# Editing a nanobody against UPF0102 protein AFM12_07820

The target is UPF0102 protein AFM12_07820 from Spirosomataceae.

Target sequence: MAKNKRKVGEKGEQWAVDFLVAKGYEIIERNYQASRYEIDIIARQGEWLVFVEVKLRGDQDHGLPEDNAGKAKQNFLIKGADIYLNQNDWDGKVRFDLIAITVRPFEIVHFEDAFY

Starting nanobody, numbered sequentially rather than by an antibody scheme: QVQLVESGGGLVQPGGRLRLSCAASGFTFEERFLQWYRQSPGTERELVAAIAPFGSSTDYGDSVKGRFTISRDNAKTTVYLEMNSLKPEDTATYYCSAVRQGVRYWGRGTQVTVSS

The predicted pose of the binder on its target:
Amino acid sequence: MAKNKRKVGEKGEQWAVDFLVAKGYEIIERNYQASRYEIDIIARQGEWLVFVEVKLRGDQDHGLPEDNAGKAKQNFLIKGADIYLNQNDWDGKVRFDLIAITVRPFEIVHFEDAFY
Amino acid sequence: QVQLVESGGGLVQPGGRLRLSCAASGFTFEERFLQWYRQSPGTERELVAAIAPFGSSTDYGDSVKGRFTISRDNAKTTVYLEMNSLKPEDTATYYCSAVRQGVRYWGRGTQVTVSS
């Protein structure tokens, strides 16, 4: 059974939003949903429209089994972005980014162009 | 009521040093992204330096790397910009900035003039 991570994810998402705003990005959408697809943040930097996935990592990795949800989530993000682009005219560049956040200690890492 | 008050600007000769201060109030300081921006007449504001929550990381504009240092004192709710090896092109109004819950706040600015 998946743990309920909504409250923790909301704090992580807020940090990612503030991080992007601090770097000069414009936030276009948060928690965009289209059909069954979800995008954590849609942002703009100049001629780039950026679809962002936020990962909040704790320090409780104690040998839990790995699964392949990461690749499925990336495909999920790409399909959501396709829907967004079909509904919104954008003639610039498109990029997919990952923002990884840890706590204790706090660290935030921005992976630009993380999937193509 | 977020307030950001810059100080420490002035006239300095090329090669000189200045330290800017930004006193912050009206928010929980330690969890915020803080930045210095600058603007010369006829230009857009440009990012000079940024510091992450808890002082966890720093970033700099290309033109100031190695010469400027951003730091924060959470006990005094103050962010600093130490400027070394100043050049005429560093002449600008310098603005303190904070991001809180997706919203950027600005100080009034302090003038730095580098001239012989």

All structures and outcomes here are computed predictions, and none has been confirmed by experiment.

## Mutant 1

With Val99 to Phe and Arg100 to Gly, is the nanobody predicted to bind more strongly or more weakly than the incumbent, here the starting design?

Prediction: Much more weakly. In the incumbent, CDR3 residue Val99 rests against Asp18, Val21 and Ala22 on a target helix, while Arg100 only grazes Asp18. The mutant cannot be placed reliably on the target. A phenyl ring may be too bulky for valine's spot, but the two edits cannot be separated here.

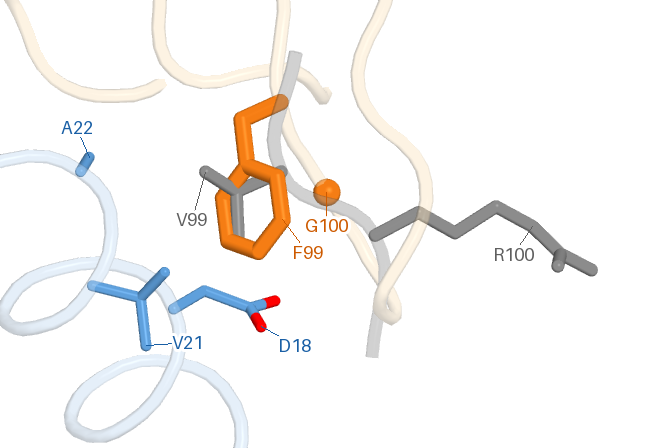
Val99 to Phe and Arg100 to Gly near target Asp18, Val21 and Ala22, with old side chains gray, new ones orange and target residues blue. The close-ups each come from a single predicted structure, whose polar contacts are dashed; the text goes by what most predictions agree on, which may be fewer bonds.

## Mutant 2

Which way does predicted affinity move with Glu31 to Tyr and Arg104 to Asp?

Prediction: Sharply downward. Glu31 in CDR1 forms a salt bridge with target Lys11, and Arg104 in CDR3 hydrogen-bonds to the backbone of target Val21 and Ala22. Tyrosine lacks the first residue's charge and aspartate reverses the second's. No dependable binding mode emerges, and either edit could be responsible.

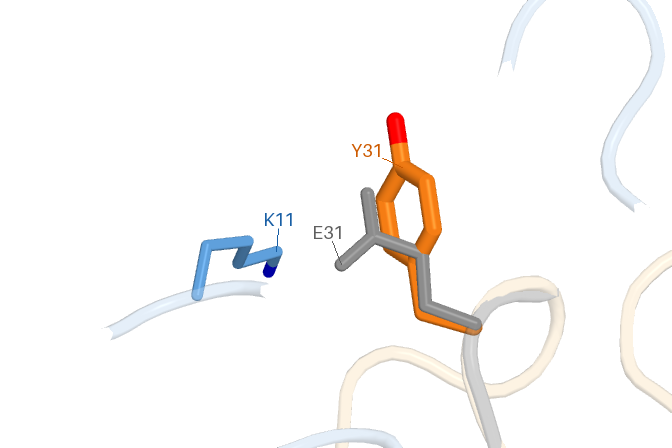
Glu31 to Tyr near target Lys11, with the mutant overlaid on the incumbent's pose.

## Mutant 3

Does Arg100 to Gly alone strengthen predicted binding?

Prediction: No, binding weakens. Arg100 only brushes target Asp18, yet the mutant's position becomes uncertain. So small a contact hardly explains the result. Glycine may loosen CDR3 in this particular sequence.

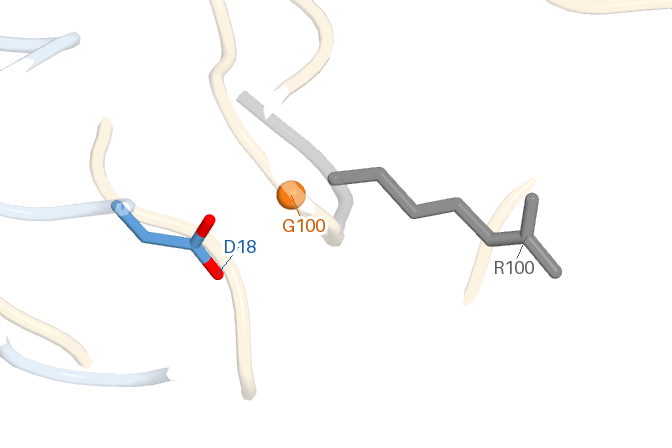
Arg100 to Gly near target Asp18.

## Mutant 4

Is the Gln101 to Ser mutant expected to be a stronger or weaker binder than the incumbent?

Prediction: Neither, it is about on par. This CDR3 residue hydrogen-bonds to target Asp18 through its own backbone, and serine keeps that bond. The side chain therefore seems to matter little in this swap. The incumbent retains Gln101.

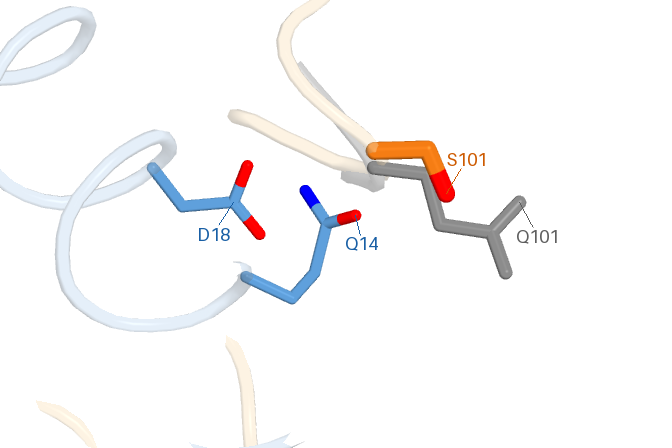
Gln101 to Ser near target Gln14 and Asp18.

## Mutant 5

Where does modelled affinity go with Phe33 to Lys and Arg104 to Leu?

Prediction: Far downward. Phe33 in CDR1 lies against target Asp18, Phe19 and Ala22, a largely nonpolar patch that probably suits a ring better than a charge. Leucine's side chain, meanwhile, cannot make the hydrogen bonds of Arg104. The mutant finds no convincing fit, and neither edit can be singled out.

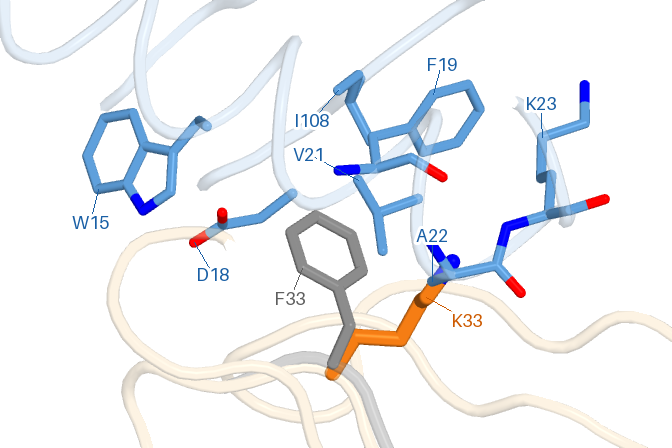
Phe33 to Lys, overlaid on the incumbent's pose, with target residues including Asp18, Phe19 and Ala22.

## Mutant 6

Is Phe54 to Leu predicted to strengthen binding?

Prediction: No, binding becomes much weaker. Phe54 in CDR2 meets Phe106 in a target loop, and with leucine there the complex is no longer well defined. Since leucine is also hydrophobic, the site appears to need something more specific, probably the size and flat shape of the phenyl ring.

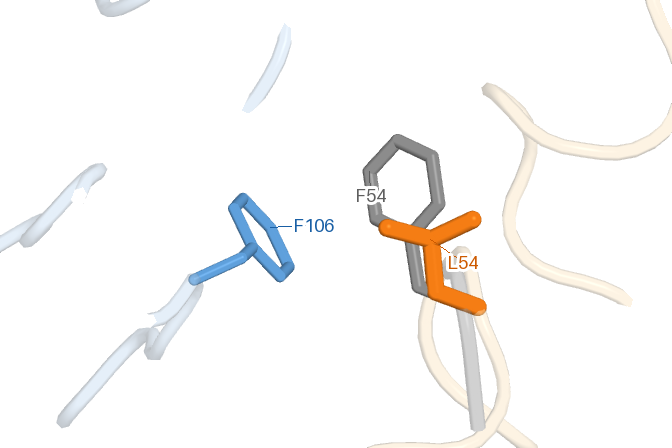
Phe54 to Leu near target Phe106.

## Mutant 7

Does Arg104 to Asp alone give a stronger or weaker predicted binder than the incumbent?

Prediction: Weaker. The nanobody adopts a different pose, in which Asp104 touches target Pro105 and the bonds to target Val21 and Ala22 are gone. Those residues lie near the helix's C-terminal end, where backbone carbonyls tend to be exposed. A long, positive hydrogen-bond donor plausibly suits them better than a short, negative acceptor.

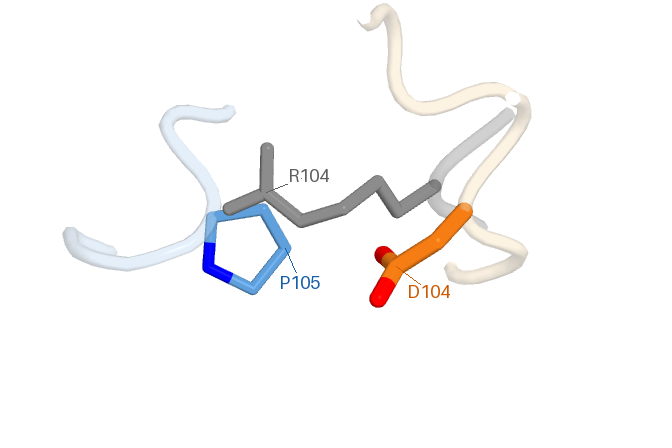
Arg104 to Asp near target Pro105, with the incumbent overlaid on the mutant's pose.

## Mutant 8

In which direction does Gly102 to Leu shift computed affinity?

Prediction: Steeply downward. The backbone of Gly102 in CDR3 hydrogen-bonds to target Asp18, whereas the leucine mutant has no trustworthy placement. Glycine may allow a close approach or a loop conformation that a side chain disturbs.

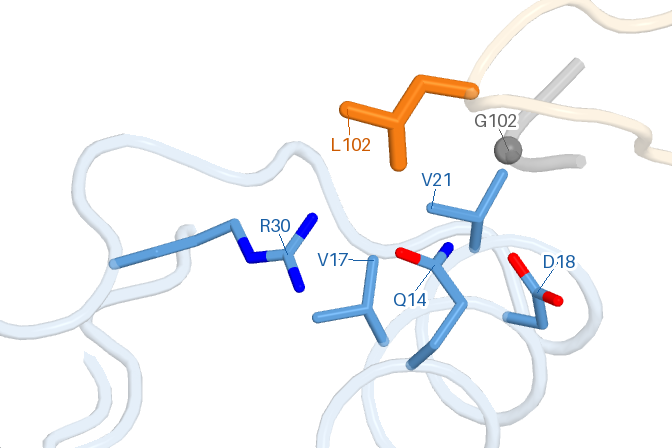
Gly102 to Leu near target Gln14, Val17, Asp18, Val21 and Arg30.

## Mutant 9

Do Phe54 to Trp, Ser56 to Asn and Arg100 to Gln together strengthen modelled binding?

Prediction: No, they weaken it greatly. In the incumbent, CDR2 residues Phe54 and Ser56 both touch target Phe106, and Arg100 skims target Asp18. The mutant does not settle into a clear pose. Tryptophan is aromatic but may be too large, although with three edits that remains a guess.

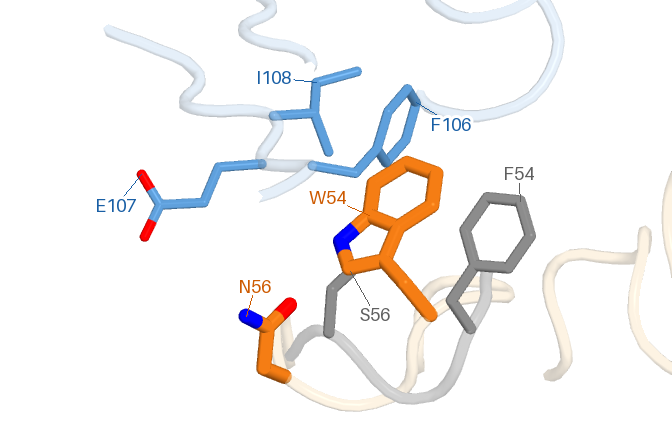
Phe54 to Trp and Ser56 to Asn near target Phe106, Glu107 and Ile108.

## Mutant 10

Is the mutant with Ser56 to Tyr and Val99 to Tyr predicted to be a stronger or weaker binder than the incumbent?

Prediction: Far weaker. Large rings replace compact residues at two sites, Ser56 beside target Phe106 and Val99 against the target helix, and the binding mode is left unresolved. Crowding at position 99 would agree with Mutant 1, but neither mutant isolates that position.

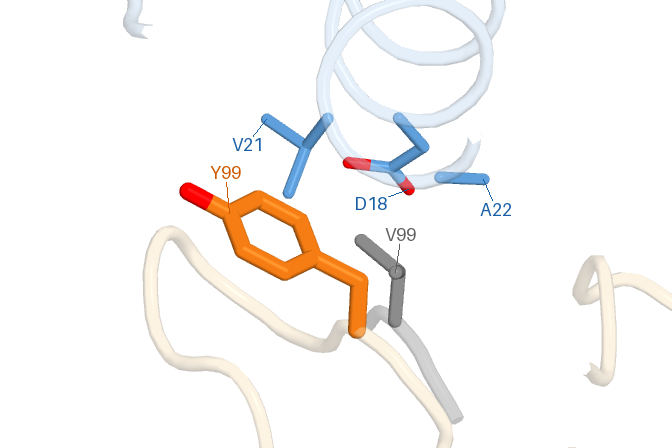
Val99 to Tyr near target Asp18, Val21 and Ala22, with the mutant overlaid on the incumbent's pose.

## Mutant 11

Which way does expected affinity move with Ala52 to Ile, Arg100 to Gly and Val103 to Lys?

Prediction: Upward. In CDR2, Ile52 reaches target Phe106, where alanine made no lasting contact. The nanobody's Phe33 gains a contact with Ile108 on a target strand, while its Ser56 leaves Phe106. In CDR3, Gly100 still just grazes target Asp18, and position 103 stays clear of the target.

Fuller hydrophobic packing is a plausible cause, but no edit can take sole credit. Arg100 to Gly was unfavorable alone, so its cost is either outweighed or dependent on context. All three edits pass into the new incumbent.

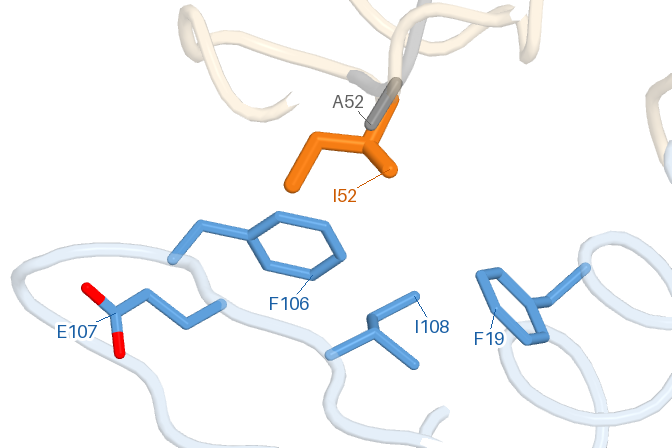
Ala52 to Ile near target Phe19, Phe106, Glu107 and Ile108.

## Mutant 12

Do Phe33 to Ile and Val99 to Met strengthen predicted binding?

Prediction: No, binding is far weaker. The incumbent's Phe33 now spans target Trp15, Asp18, Phe19, Ala22 and Ile108, with Val99 on the same helix. Both replacements are hydrophobic, yet no reliable complex results. Shape seems to matter at one or both positions.

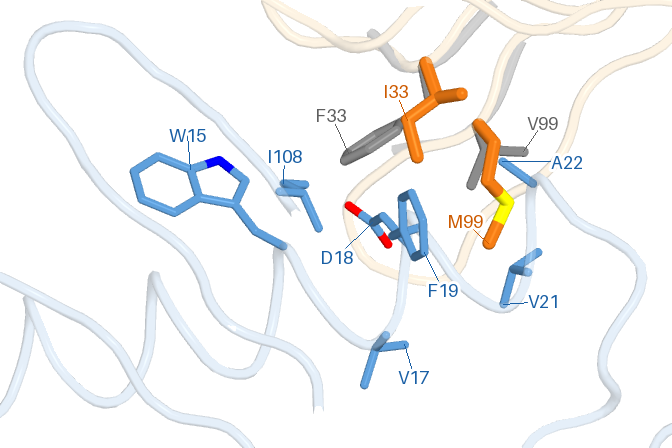
Phe33 to Ile and Val99 to Met, overlaid on the incumbent's pose, with target residues including Trp15, Asp18, Phe19, Val21, Ala22 and Ile108.

## Mutant 13

Do Ser56 to Thr and Ser57 to Gly give a stronger or weaker modelled binder than the incumbent?

Prediction: Stronger. Neither CDR2 position holds a steady target contact before or after. Elsewhere, the nanobody's Asp59 gains a salt bridge with target Lys23, while its Glu31 loses the one with target Lys11. The loop may shift slightly, but this trade does not clearly explain the gain. Both edits join the incumbent.

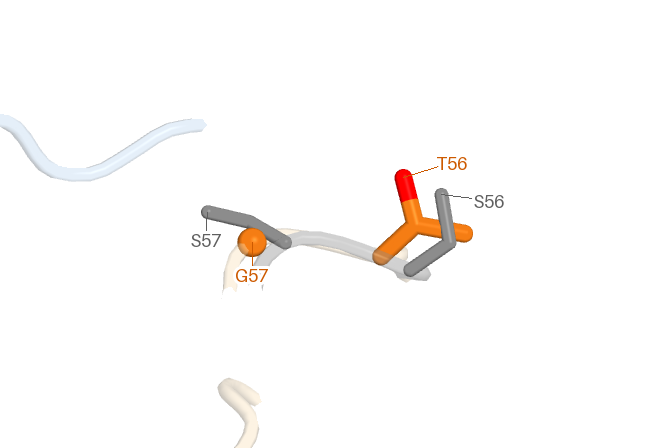
Ser56 to Thr and Ser57 to Gly, with no target residue near enough to draw.

## Mutant 14

In which direction does predicted affinity move with Val99 to Met alone?

Prediction: Sharply downward. Valine's fit against target Asp18, Val21 and Ala22 gives way to an uncertain pose. This edit by itself is enough for a large loss. Together with the phenylalanine and tyrosine mutants, it suggests a tight space that suits a short, branched side chain.

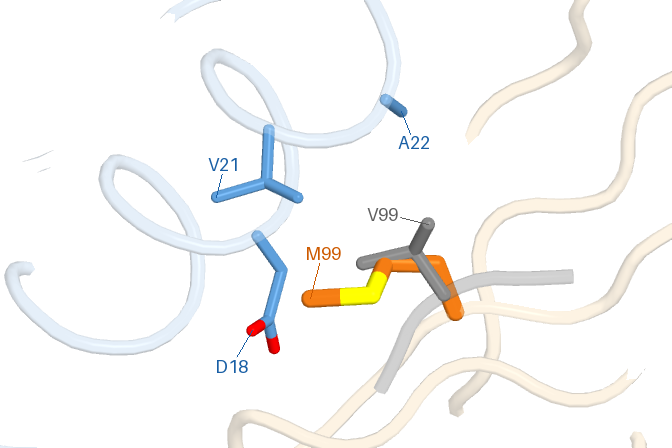
Val99 to Met near target Asp18, Val21 and Ala22.

## Mutant 15

Is Arg32 to Ala expected to strengthen binding?

Prediction: Yes, binding strengthens. Neither residue at this CDR1 position consistently touches the target, so the effect is probably indirect. On the nanobody, Glu31 regains its salt bridge with target Lys11, Gln35 hydrogen-bonds to the backbone of target Ala22, and Phe54 reaches target Trp15.

The nanobody's Tyr37 gives up a hydrogen bond to that same backbone, and the Asp59 bridge to target Lys23 disappears. Removing the long, charged side chain may let CDR1 settle differently. Ala32 is carried into the incumbent.

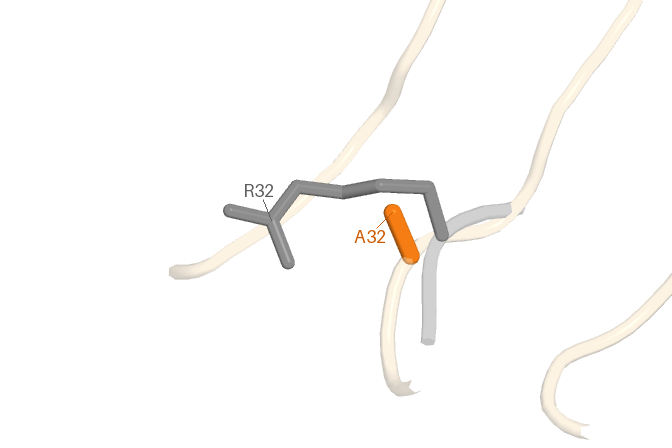
Arg32 to Ala, with no target residue within drawing range.

## Mutant 16

Is the Gly102 to Thr mutant a stronger or weaker predicted binder than the incumbent?

Prediction: Much weaker. Thr102 keeps the backbone bond to target Asp18, adds a hydrogen bond to target Gln14 and leans against target Val17. These added contacts do not account for the loss. As with leucine, a side chain here may strain a loop shape that depends on glycine.

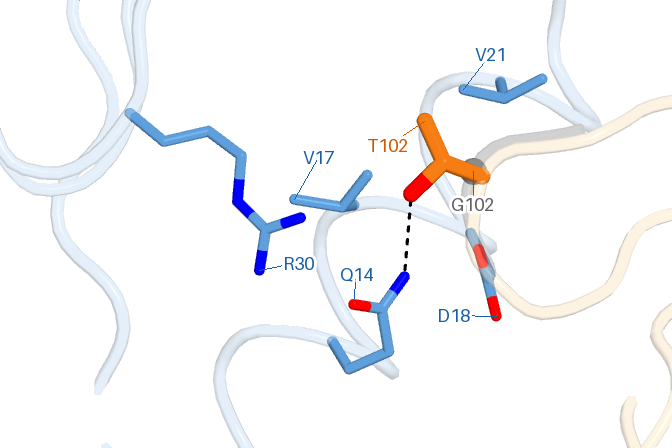
Gly102 to Thr near target Gln14, Val17, Asp18, Val21 and Arg30.

## Mutant 17

Where does computed affinity go with Phe33 to Asp, Phe54 to Met and Thr56 to Asn?

Prediction: Far downward. The incumbent's Phe33 covers target Asp18, Phe19, Ala22 and Ile108, its Phe54 meets target Trp15 and Phe106, and its Thr56 makes no regular contact. The mutant has no credible pose. Losing both rings and placing a negative charge near target Asp18 are plausible causes, though none is tested separately.

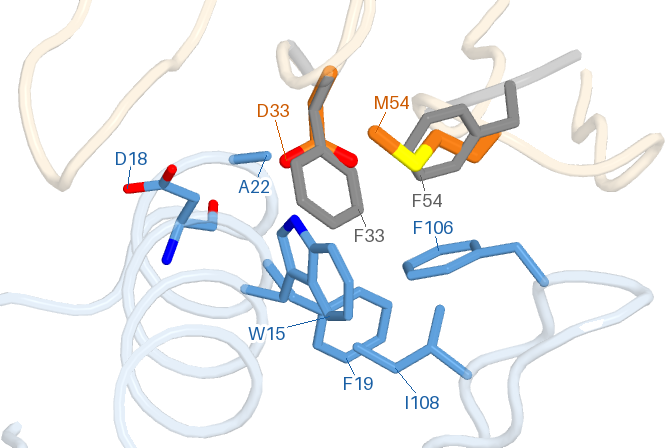
Phe33 to Asp and Phe54 to Met, overlaid on the incumbent's pose, near target Trp15, Asp18, Phe19, Ala22, Phe106 and Ile108.

## The final design

The overall best is Mutant 15, which has a confidently modelled interface and is predicted to bind far better than the starting nanobody. It carries Arg32 to Ala, Ala52 to Ile, Ser56 to Thr, Ser57 to Gly, Arg100 to Gly and Val103 to Lys.

Final sequence: QVQLVESGGGLVQPGGRLRLSCAASGFTFEEAFLQWYRQSPGTERELVAAIIPFGTGTDYGDSVKGRFTISRDNAKTTVYLEMNSLKPEDTATYYCSAVGQGKRYWGRGTQVTVSS

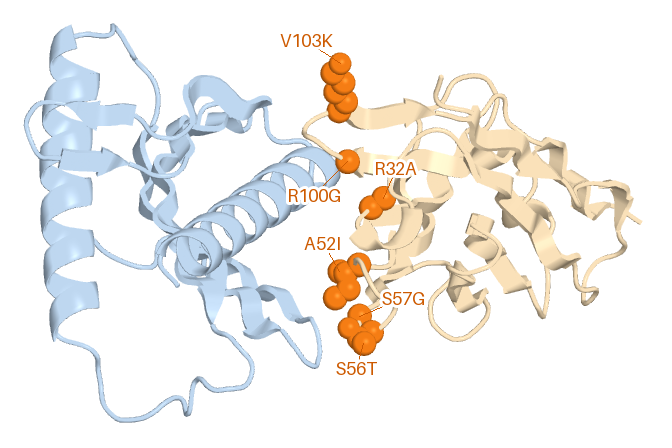
The whole final complex, with the target pale blue, the nanobody pale orange and side chains that differ from the start as orange spheres.

## What this target wants from a binder

The predictions favor close nonpolar packing on the target helix around Asp18 to Ala22 and on the neighboring Phe106 and Ile108. In the nanobody, that means compact Val99 against the helix, Phe33 bridging helix and strand, and Ile52, Pro53 and Phe54 gathered around target Phe106. Phe54 and Val99 are supported by single edits, whereas Phe33 and Ile52 are tested only in combinations.

The favored polar contacts join the backbones of nanobody residues 101 and 102 to target Asp18, with glycine preferred at 102 and serine tolerated at 101. The nanobody's Arg104 and Gln35 supply hydrogen bonds to the target backbone near the helix end. Its acidic Glu31 pairs with target Lys11, though one improved mutant does without that bridge.

The predictions argue against larger residues at nanobody position 99, side chains at 102, a negative charge at 104 and replacing either phenylalanine at 33 or 54. They favor keeping this core intact and adjusting its margins, as with alanine at 32, since every gain comes from positions with little or no previous contact with the target.